Scientist: The target is a DUF6985 domain-containing protein from Rhodobacterales.

Target sequence: MNKTDALKVLMTAQKGFINKTVDEVGVPFLTGVSLPIRFFAEEIDLDLAADAIARFSRTSPSSRNLIQDHLFRAAQQSFEDCSCDFDSPQDQLDWESESTGRFNAAKVPTTSSEIWSLVKFNAIHIAPGGSAMHGQYVLKVSGECAWDGEHGVAVTFAGDGRLVGVGEA

Starting binder: MEKFLKKFMENVDKDSDEELFDEFRNFMIYMYMTQGIPLPGKRELFIQYKILKKIMKELKKALQ

The two are predicted to dock like this:
Amino acid sequence: MNKTDALKVLMTAQKGFINKTVDEVGVPFLTGVSLPIRFFAEEIDLDLAADAIARFSRTSPSSRNLIQDHLFRAAQQSFEDCSCDFDSPQDQLDWESESTGRFNAAKVPTTSSEIWSLVKFNAIHIAPGGSAMHGQYVLKVSGECAWDGEHGVAVTFAGDGRLVGVGEA
Amino acid sequence: MEKFLKKFMENVDKDSDEELFDEFRNFMIYMYMTQGIPLPGKRELFIQYKILKKIMKELKKALQ
């Protein structure tokens, strides 16, 4: 999408404590998935935000493989970190599913590509970045994951469309 | 932060805990993105939310 289309999406936002758009933006690293934008209206420049969204929408799908590998490693790290609390990674997944009501029948992934069935993204957050982002707007695609109901999962992009991080929400 | 607290107080009586906590958590994500304030787990965050909600309700009553 171009900047004009991104601005139209932002203009669909319903007023609230945190604004949420009615129209959605296609997420390049997710196949066939579009998500609403969430933002704090009191501290946003819509022109700069639309520009960042437009760049995000044109990011290469090749980021998917990198994100996949990071998500897989995050799950493996969680299984290792919680190994004292569960008899197996499968027991951890079963416990998380029962506690959250999500990801029923999830299985421990044996390949990194299987990780996509263990995540569900639900929103794109946009905010002005701090000094770490050199004043650029930042996008964070956030959601749930099968291995950590407490923190969930997020993928973060700089306003220039560069992948910045994969981790907790 | 002042703008956030004013909006939170305006909304403290309007929404269910589910809706208001969801909005509170989305604001904490915003704070993480803008100021690097780490986001605690949802259980701990909900406790913080309930404390803030109680304080804001009492403050709102006191200002009437």
């Amino acid at each position: 999408m171009n900047k004009t289309d991104a601005l139209k999406v932002l203009m669909t936002a319903q007023k609230g404590f945190i604004n949420k758009t009615v129209d959605e933006v296609g997420v390049p690293f997710l196949t066939g998935v579009s998500l609403p934008i969430r933002f704090f209206a009191e501290e946003i420049d819509l022109d700069l935000a639309a520009d960042a969204i437009a760049r995000f929408s044109r990011t290469s799908p090749s980021s998917r493989n990198l994100i996949q590998d990071h998500l897989f490693r995050a799950a493996q790290q969680s299984f290792e970190d919680c190994s004292c609390d569960f008899d197996s990674p499968q027991d951890q997944l079963d416990w998380e599913s029962e506690s959250t009501g999500r990801f029923n029948a999830a299985k421990v992934p044996t390949t990194s590509s299987e990780i996509w069935s263990l995540v569900k993204f639900n929103a794109i957050h946009i905010a002005p970045g701090g000094s770490a982002m050199h004043g650029q707007y930042v996008l964070k695609v956030s959601g749930e994951c099968a291995w950590d109901g407490e923190h969930g999962v997020a993928v973060t992009f700089a306003g220039d469309g560069r992948l910045v991080g994969v981790g907790e929400a | 932060m002042e703008k956030f607290l004013k909006k939170f107080m305006e909304n403290v009586d309007k929404d269910s805990d589910e809706e208001l906590f969801d909005e509170f958590r989305n604001f904490m994500i915003y704070m993480y993105m803008t100021q690097g304030i780490p986001l605690p787990g949802k259980r701990e965050l909900f406790i913080q939310y309930k404390i803030l909600k109680k304080i804001m309700k009492e403050l709102k009553k006191a200002l009437q």

Colleague: Every structure and binding outcome here is a computer model's prediction for that variant, not a measurement.

Scientist: Assume the first trial introduces Ile29→Phe into the binder. Is binding to the target predicted to drop?

Colleague: Yes, it's predicted to drop steeply. Ile29, in the binder's second helix, rests against target His125. With phenylalanine there, the binder can't be placed reliably on the target. The ring may be too bulky for that spot, though there are no dependable new contacts to confirm it. The starting design remains the running best.

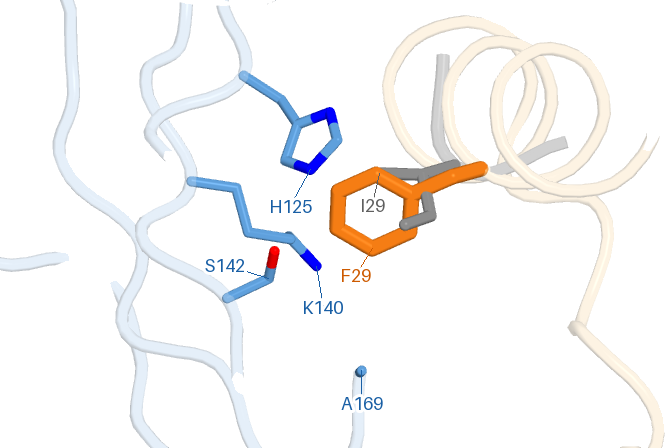
Ile29→Phe, with the old side chain gray, the new one orange, and target His125, Lys140, Ser142 and Ala169 blue. Here and below, any dashes link polar atoms that lie close in one sampled model; the description keeps to bonds found in a majority of the models.

Scientist: Does the Tyr32→Thr variant hold on to the target more tightly in the prediction?

Colleague: Seemingly yes, and it becomes the running best. Tyr32, also in the binder's second helix, only grazes target Lys140 and Ala169, and threonine makes no lasting contact. Elsewhere, the backbone of binder Met1 gains a hydrogen bond to target Glu43. Shedding a large, little-used ring may let the binder settle better, but the contacts don't clearly explain the gain.

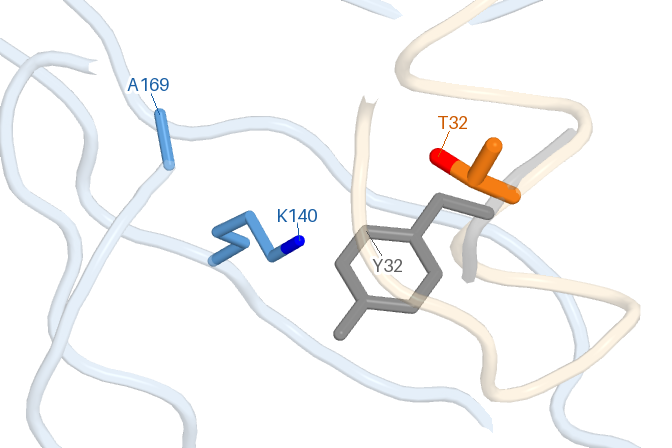
Tyr32→Thr, shown with target Lys140 and Ala169.

Scientist: If the binder carried Ile29→Pro alongside Thr32, would its predicted binding get stronger?

Colleague: No, it would be expected to weaken greatly. The isoleucine that leans on target His125 is gone, and again no trustworthy bound arrangement emerges. Proline lacks the backbone hydrogen bond donor a helix relies on, so it probably disrupts the second helix. We keep Ile29.

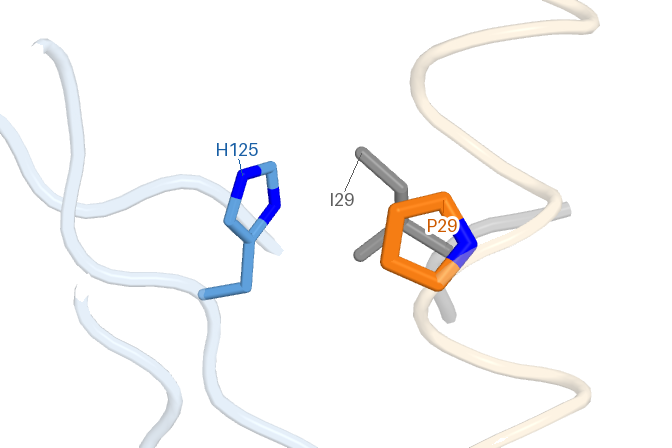
Ile29→Pro, shown with target His125.

Scientist: Suppose Asp15→His is introduced. Is binding predicted to fall?

Colleague: No, it's predicted to rise a great deal. Asp15, in a binder loop, has no stable partner on the target, whereas histidine packs against target Phe17. The binder's first helix adjusts too: its Lys3 reaches target Phe40, and its Lys7 gains a hydrogen bond to the backbone of target Phe17 and contact with target Glu42. Binder Phe4 leaves Phe17, and binder Met1 and Glu23 give up hydrogen bonds. A largely neutral ring plausibly suits an aromatic neighbour much better than a carboxylate does. The running best now carries Thr32 and His15.

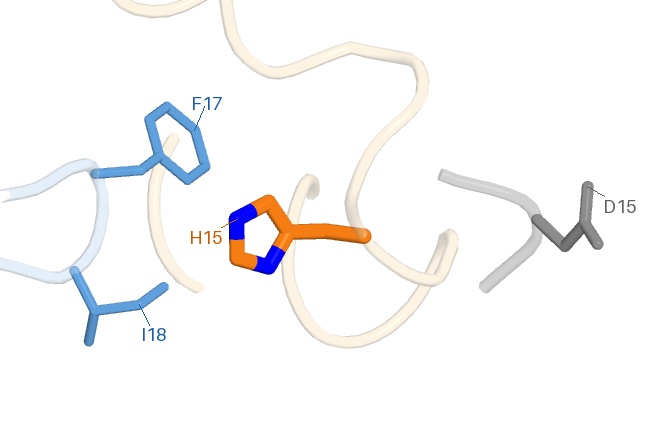
Asp15→His, with the old binder laid onto the new pose and target Phe17 and Ile18 drawn.

Scientist: Is the Met33→Leu variant predicted to grip more tightly?

Colleague: Seemingly not; its modelled grip stays similar. Met33, in the binder's second helix, lies across target strand residues His125, Ile126, Ala127, Val138, Leu139 and Lys140. The shorter leucine reaches only Ala127, Val138 and Lys140, which suggests that covering this part of the patch is enough. The running best keeps methionine.

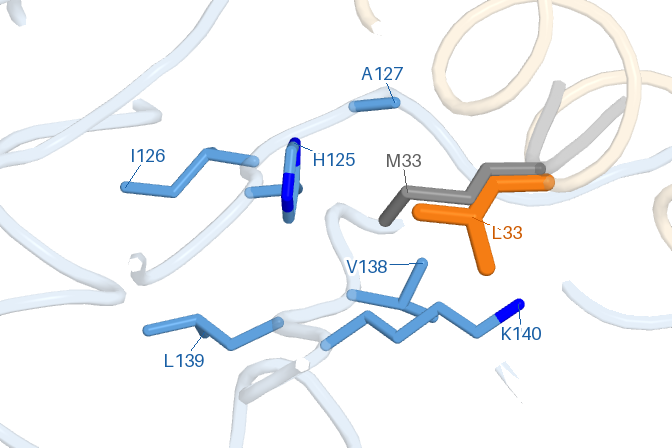
Met33→Leu, shown with target His125 to Ala127 and Val138 to Lys140.

Scientist: If the binder carried Lys42→Gln, would its computed binding strengthen?

Colleague: No, it would be expected to stay about the same, so Lys42 stays. From the binder's third helix, this lysine forms a salt bridge with target Glu144 but also sits near the positive target Arg102. Glutamine loses both the attraction and the repulsion, which may cancel out. It keeps the backbone hydrogen bonds to target Glu150 and also rests against that residue.

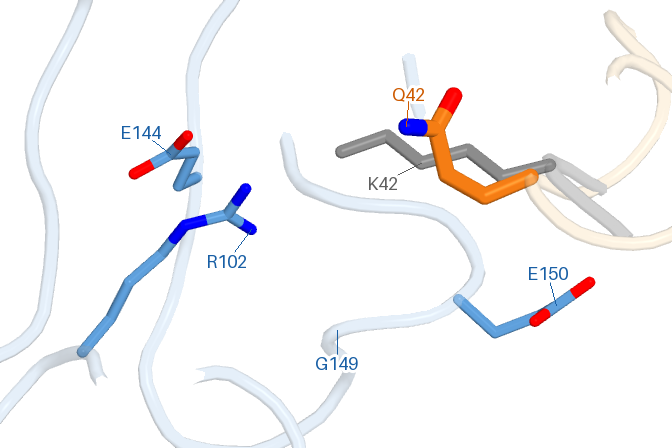
Lys42→Gln, shown with target Arg102, Glu144, Gly149 and Glu150.

Scientist: Assume a trial introduces Asn11→Pro. Is binding predicted to drop?

Colleague: Yes, it's predicted to drop, and the change is left behind. Either residue touches target Phe17 from the binder's first helix. With proline, however, binder His15 comes off Phe17 and binder Asp22 loses its salt bridge to target Arg38, while contacts around target Ile18 rearrange. Proline may distort the helix and displace the loop that follows.

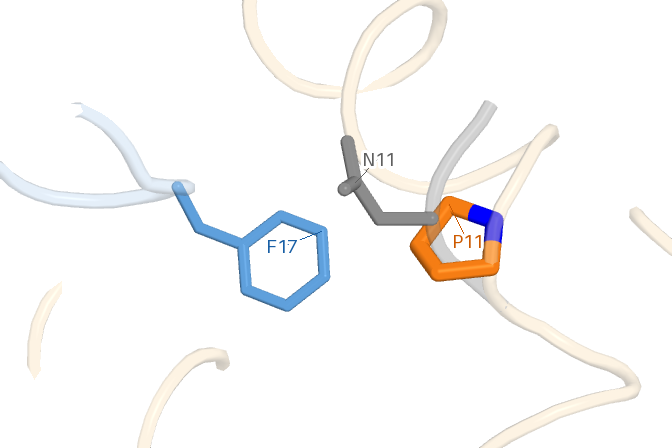
Asn11→Pro, shown with target Phe17.

Scientist: Does the Arg43→Lys variant hold on more tightly in the model?

Colleague: Seemingly not; its predicted hold is similar, and we keep Arg43. In the binder's third helix, arginine meets target Glu150 through a salt bridge and a hydrogen bond from its own backbone. Lysine preserves the backbone bond and trades the salt bridge for simple packing, so that bridge appears dispensable.

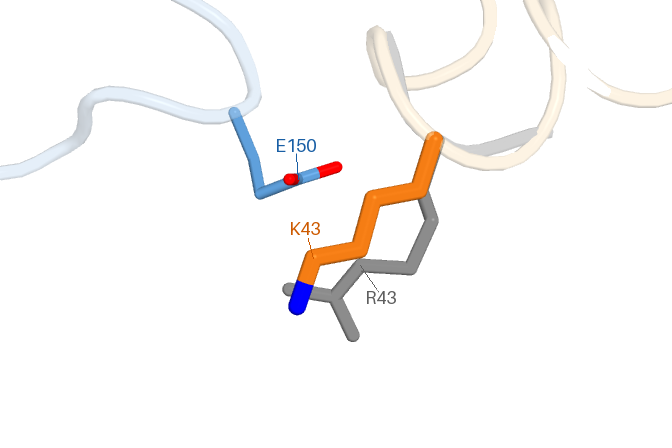
Arg43→Lys, shown with target Glu150.

Scientist: With Glu19→Arg, would predicted binding get stronger?

Colleague: No, it would weaken in the prediction, so Glu19 stays. This residue in the binder's second helix only brushes target Phe17 and Ile18, and arginine finds no steady partner. Yet binder His15 loses its contact with Phe17, and binder Lys7 its hydrogen bond there, even as other contacts form. Reversing the charge may unsettle the neighbouring loop indirectly.

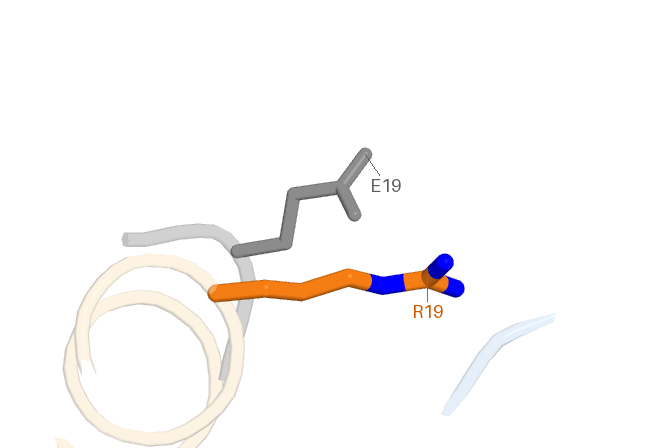
Glu19→Arg, with no target residue near enough to be drawn.

Scientist: Suppose Phe4→Ala goes in. Is binding predicted to decline?

Colleague: Yes, it's predicted to decline sharply. In the running best, Phe4 of the first helix sits against target Phe40. Alanine scarcely reaches that ring or target Phe17, and binder His15's packing and binder Lys7's hydrogen bond at Phe17 disappear too. The large side chain probably both covers hydrophobic surface and braces this end of the binder. We keep it.

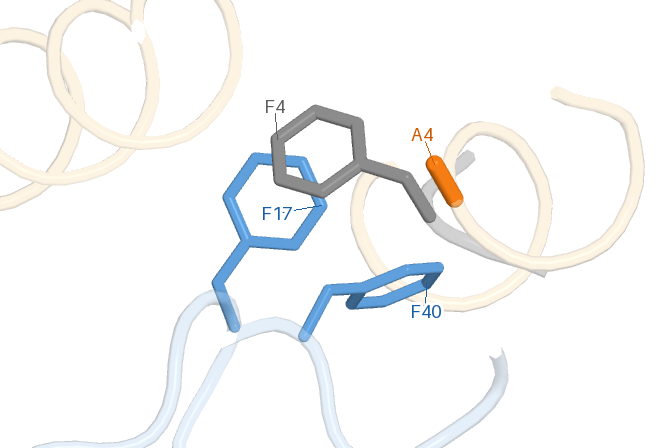
Phe4→Ala, shown with target Phe17 and Phe40.

Scientist: Is the Met33→Phe variant expected to hold the target more tightly?

Colleague: Seemingly not; its predicted grip loosens greatly, and Met33 stays. Phenylalanine covers much the same strand patch, missing target Ile126, and adds a backbone hydrogen bond with target Gly130. But farther off, binder Lys3 loses its contact with target Phe40 and its hydrogen bond to target Glu42, and binder Lys7 loses its bond to target Phe17. Since leucine is tolerated, my inference is that a rigid, bulkier ring shifts how the binder sits.

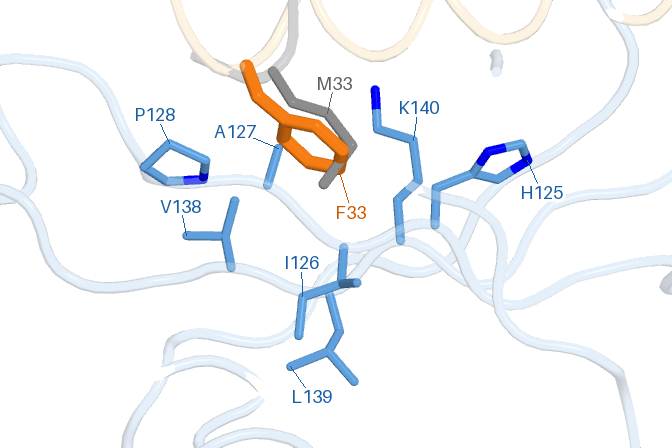
Met33→Phe, shown with target His125 to Pro128 and Val138 to Lys140.

Scientist: If the binder carried Thr34→Glu, would modelled binding get stronger?

Colleague: No, it's predicted to weaken instead. Thr34, in the binder's second helix, hydrogen bonds to the backbone of target Pro128, and its own backbone pairs with that of target Gly130. Glutamate merely leans on Pro128. A likely reason is that threonine's hydroxyl can donate a hydrogen bond to a carbonyl, which a carboxylate cannot. We keep threonine.

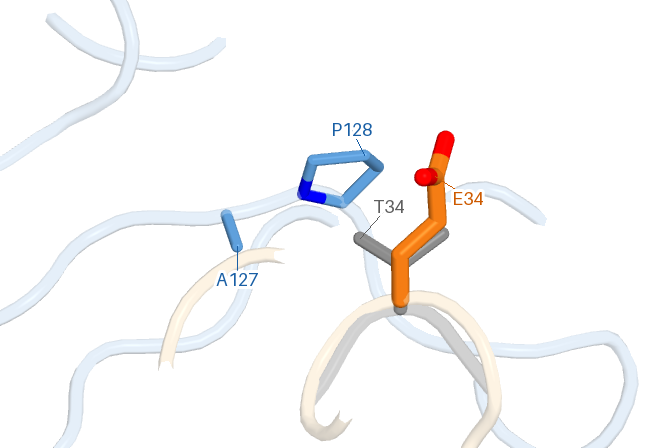
Thr34→Glu, shown with target Ala127 and Pro128.

Scientist: Assume Phe8→Leu is introduced. Is binding predicted to drop?

Colleague: No, it's predicted to stay level. Both side chains reach target Phe17 from the binder's first helix, and with leucine, binder Phe4 joins in there while binder Lys3 packs against target Glu43. A moderately sized hydrophobic residue seems sufficient, without a ring. The running best is unchanged.

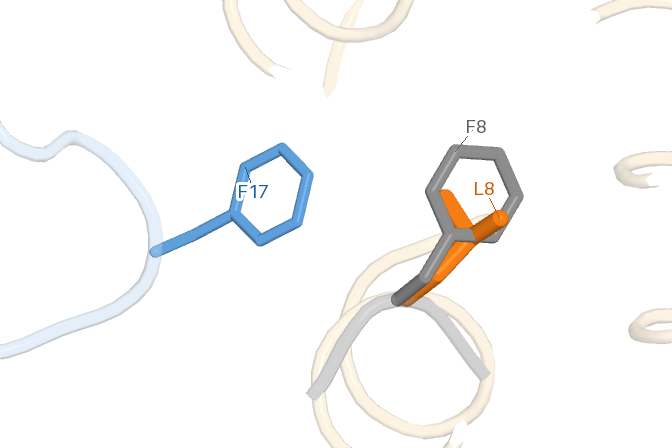
Phe8→Leu, shown with target Phe17.

Scientist: Does the Lys42→Met variant have a tighter predicted hold?

Colleague: Seemingly not; its computed hold is much the same, so it isn't adopted. Like glutamine, methionine gives up the salt bridge to target Glu144, removes the like charge near target Arg102, and retains the backbone bonds to target Glu150. That supports the idea that charge is optional here.

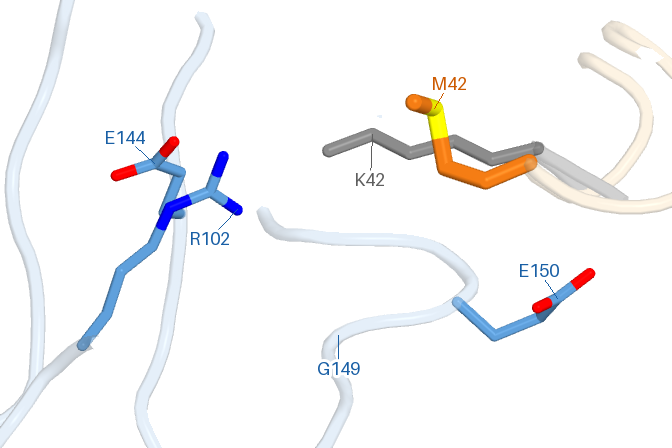
Lys42→Met, shown with target Arg102, Glu144, Gly149 and Glu150.

Scientist: If the binder carried Lys7→Tyr, would its predicted binding improve?

Colleague: No, it would be expected to weaken. Lys7, in the binder's first helix, lies along target Phe17, hydrogen bonds to the backbones of target Gly16 and Phe17, and forms a salt bridge with target Glu42. Tyrosine keeps only the packing against Phe17, and binder His15 slips off that ring. Lysine's greasy stem and charged tip seem well matched to this mixed surface, and it stays.

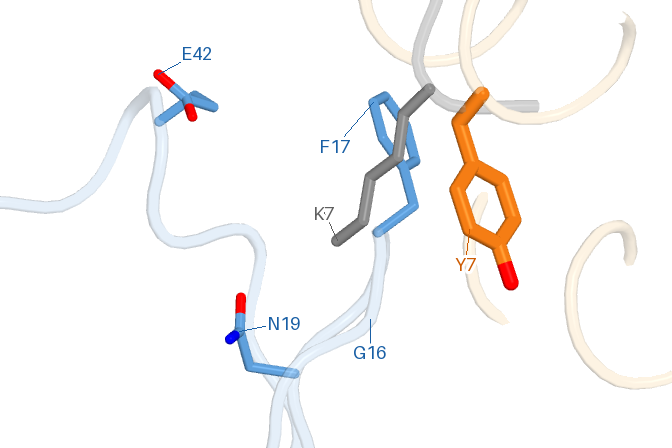
Lys7→Tyr, shown with target Gly16, Phe17, Asn19 and Glu42.

Scientist: Suppose a trial brings in Phe8→Trp. Is binding predicted to fall?

Colleague: Yes, it's predicted to fall, so we keep Phe8. Tryptophan touches target Phe17 just as phenylalanine does, so the contacts don't explain the loss. Given that leucine is accommodated, the larger indole may simply be a poor fit.

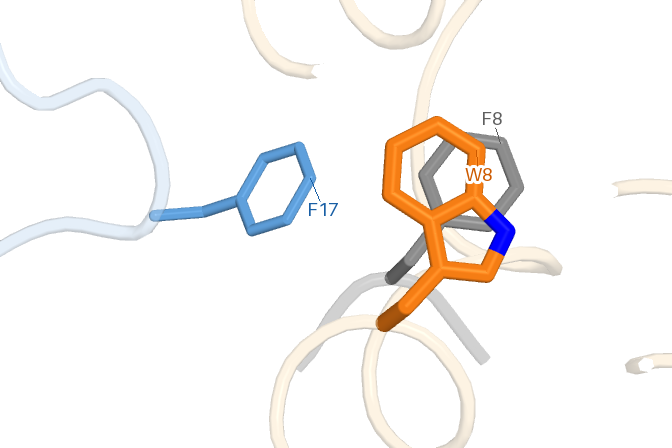
Phe8→Trp, shown with target Phe17.

Scientist: Does the Lys42→Phe variant hold on more tightly in the prediction?

Colleague: Seemingly not; its modelled grip is far looser, and it's set aside. The backbone bonds to target Glu150 survive. The salt bridge to target Glu144 goes, but glutamine and methionine lose that without penalty. Here, distant contacts also vanish, including binder His15 with target Phe17 and a hydrogen bond from binder Glu23 to target Asn19. Perhaps the stiff ring tilts the binder where flexible chains adapt.

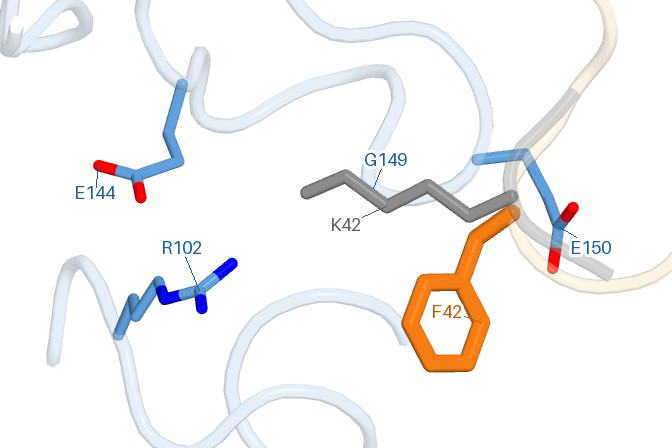
Lys42→Phe, shown with target Arg102, Glu144, Gly149 and Glu150.

Scientist: With Lys42→Arg, would computed binding get stronger?

Colleague: No, it's predicted to stay about the same. Arginine reproduces lysine's salt bridge to target Glu144, its closeness to target Arg102 and its backbone bonds to target Glu150, as one might expect of another long, positive side chain. The running best keeps lysine.

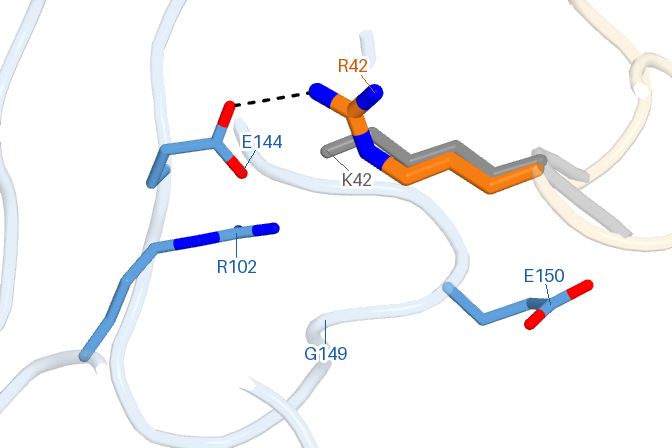
Lys42→Arg, shown with target Arg102, Glu144, Gly149 and Glu150.

Scientist: Which design comes out best overall?

Colleague: The one carrying Tyr32→Thr and Asp15→His, which is predicted to bind far better than the start, with a confidently modelled interface.

Final binder: MEKFLKKFMENVDKHSDEELFDEFRNFMIYMTMTQGIPLPGKRELFIQYKILKKIMKELKKALQ

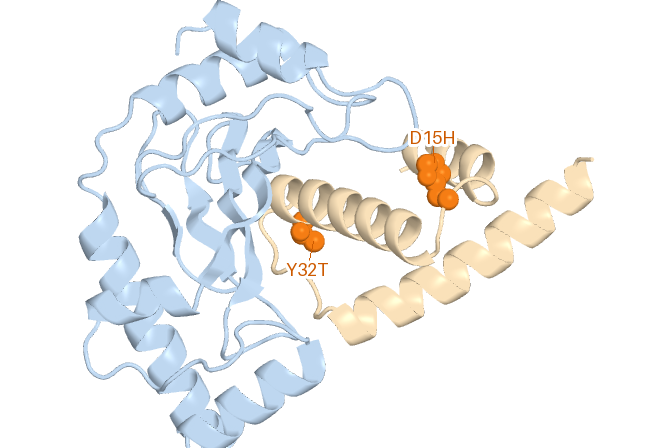
The whole final complex, with the target pale blue, the binder pale orange, and the side chains from Tyr32→Thr and Asp15→His as orange spheres.

Scientist: So what does this target want from a binder?

Colleague: The predictions favor covering target Phe17 and Phe40. On the binder, that means histidine in the loop at 15, a large hydrophobic residue such as phenylalanine at 4, phenylalanine or leucine at 8, and lysine at 7 to combine packing with polar bonds.

Against the target's strands, they favor isoleucine at binder position 29 and methionine or leucine at 33, with threonine at 34 to bond to the target backbone and threonine over tyrosine at 32. Binder Asp22, Glu23, Asn26 and Tyr30 also line the modelled interface, around target Arg38 to Phe40, though no trial tests them. At target Glu150, the binder's backbone bonds persist throughout, with a long, flexible side chain preferred at binder position 42 and either arginine or lysine accepted at 43.

For the binder, the predictions argue against proline at helical positions 11 and 29, phenylalanine at 29, 33 or 42, tryptophan at 8, tyrosine at 7, alanine at 4, glutamate at 34 and arginine at 19. Several of these disturb contacts far from the change itself, so judge each change across the whole interface.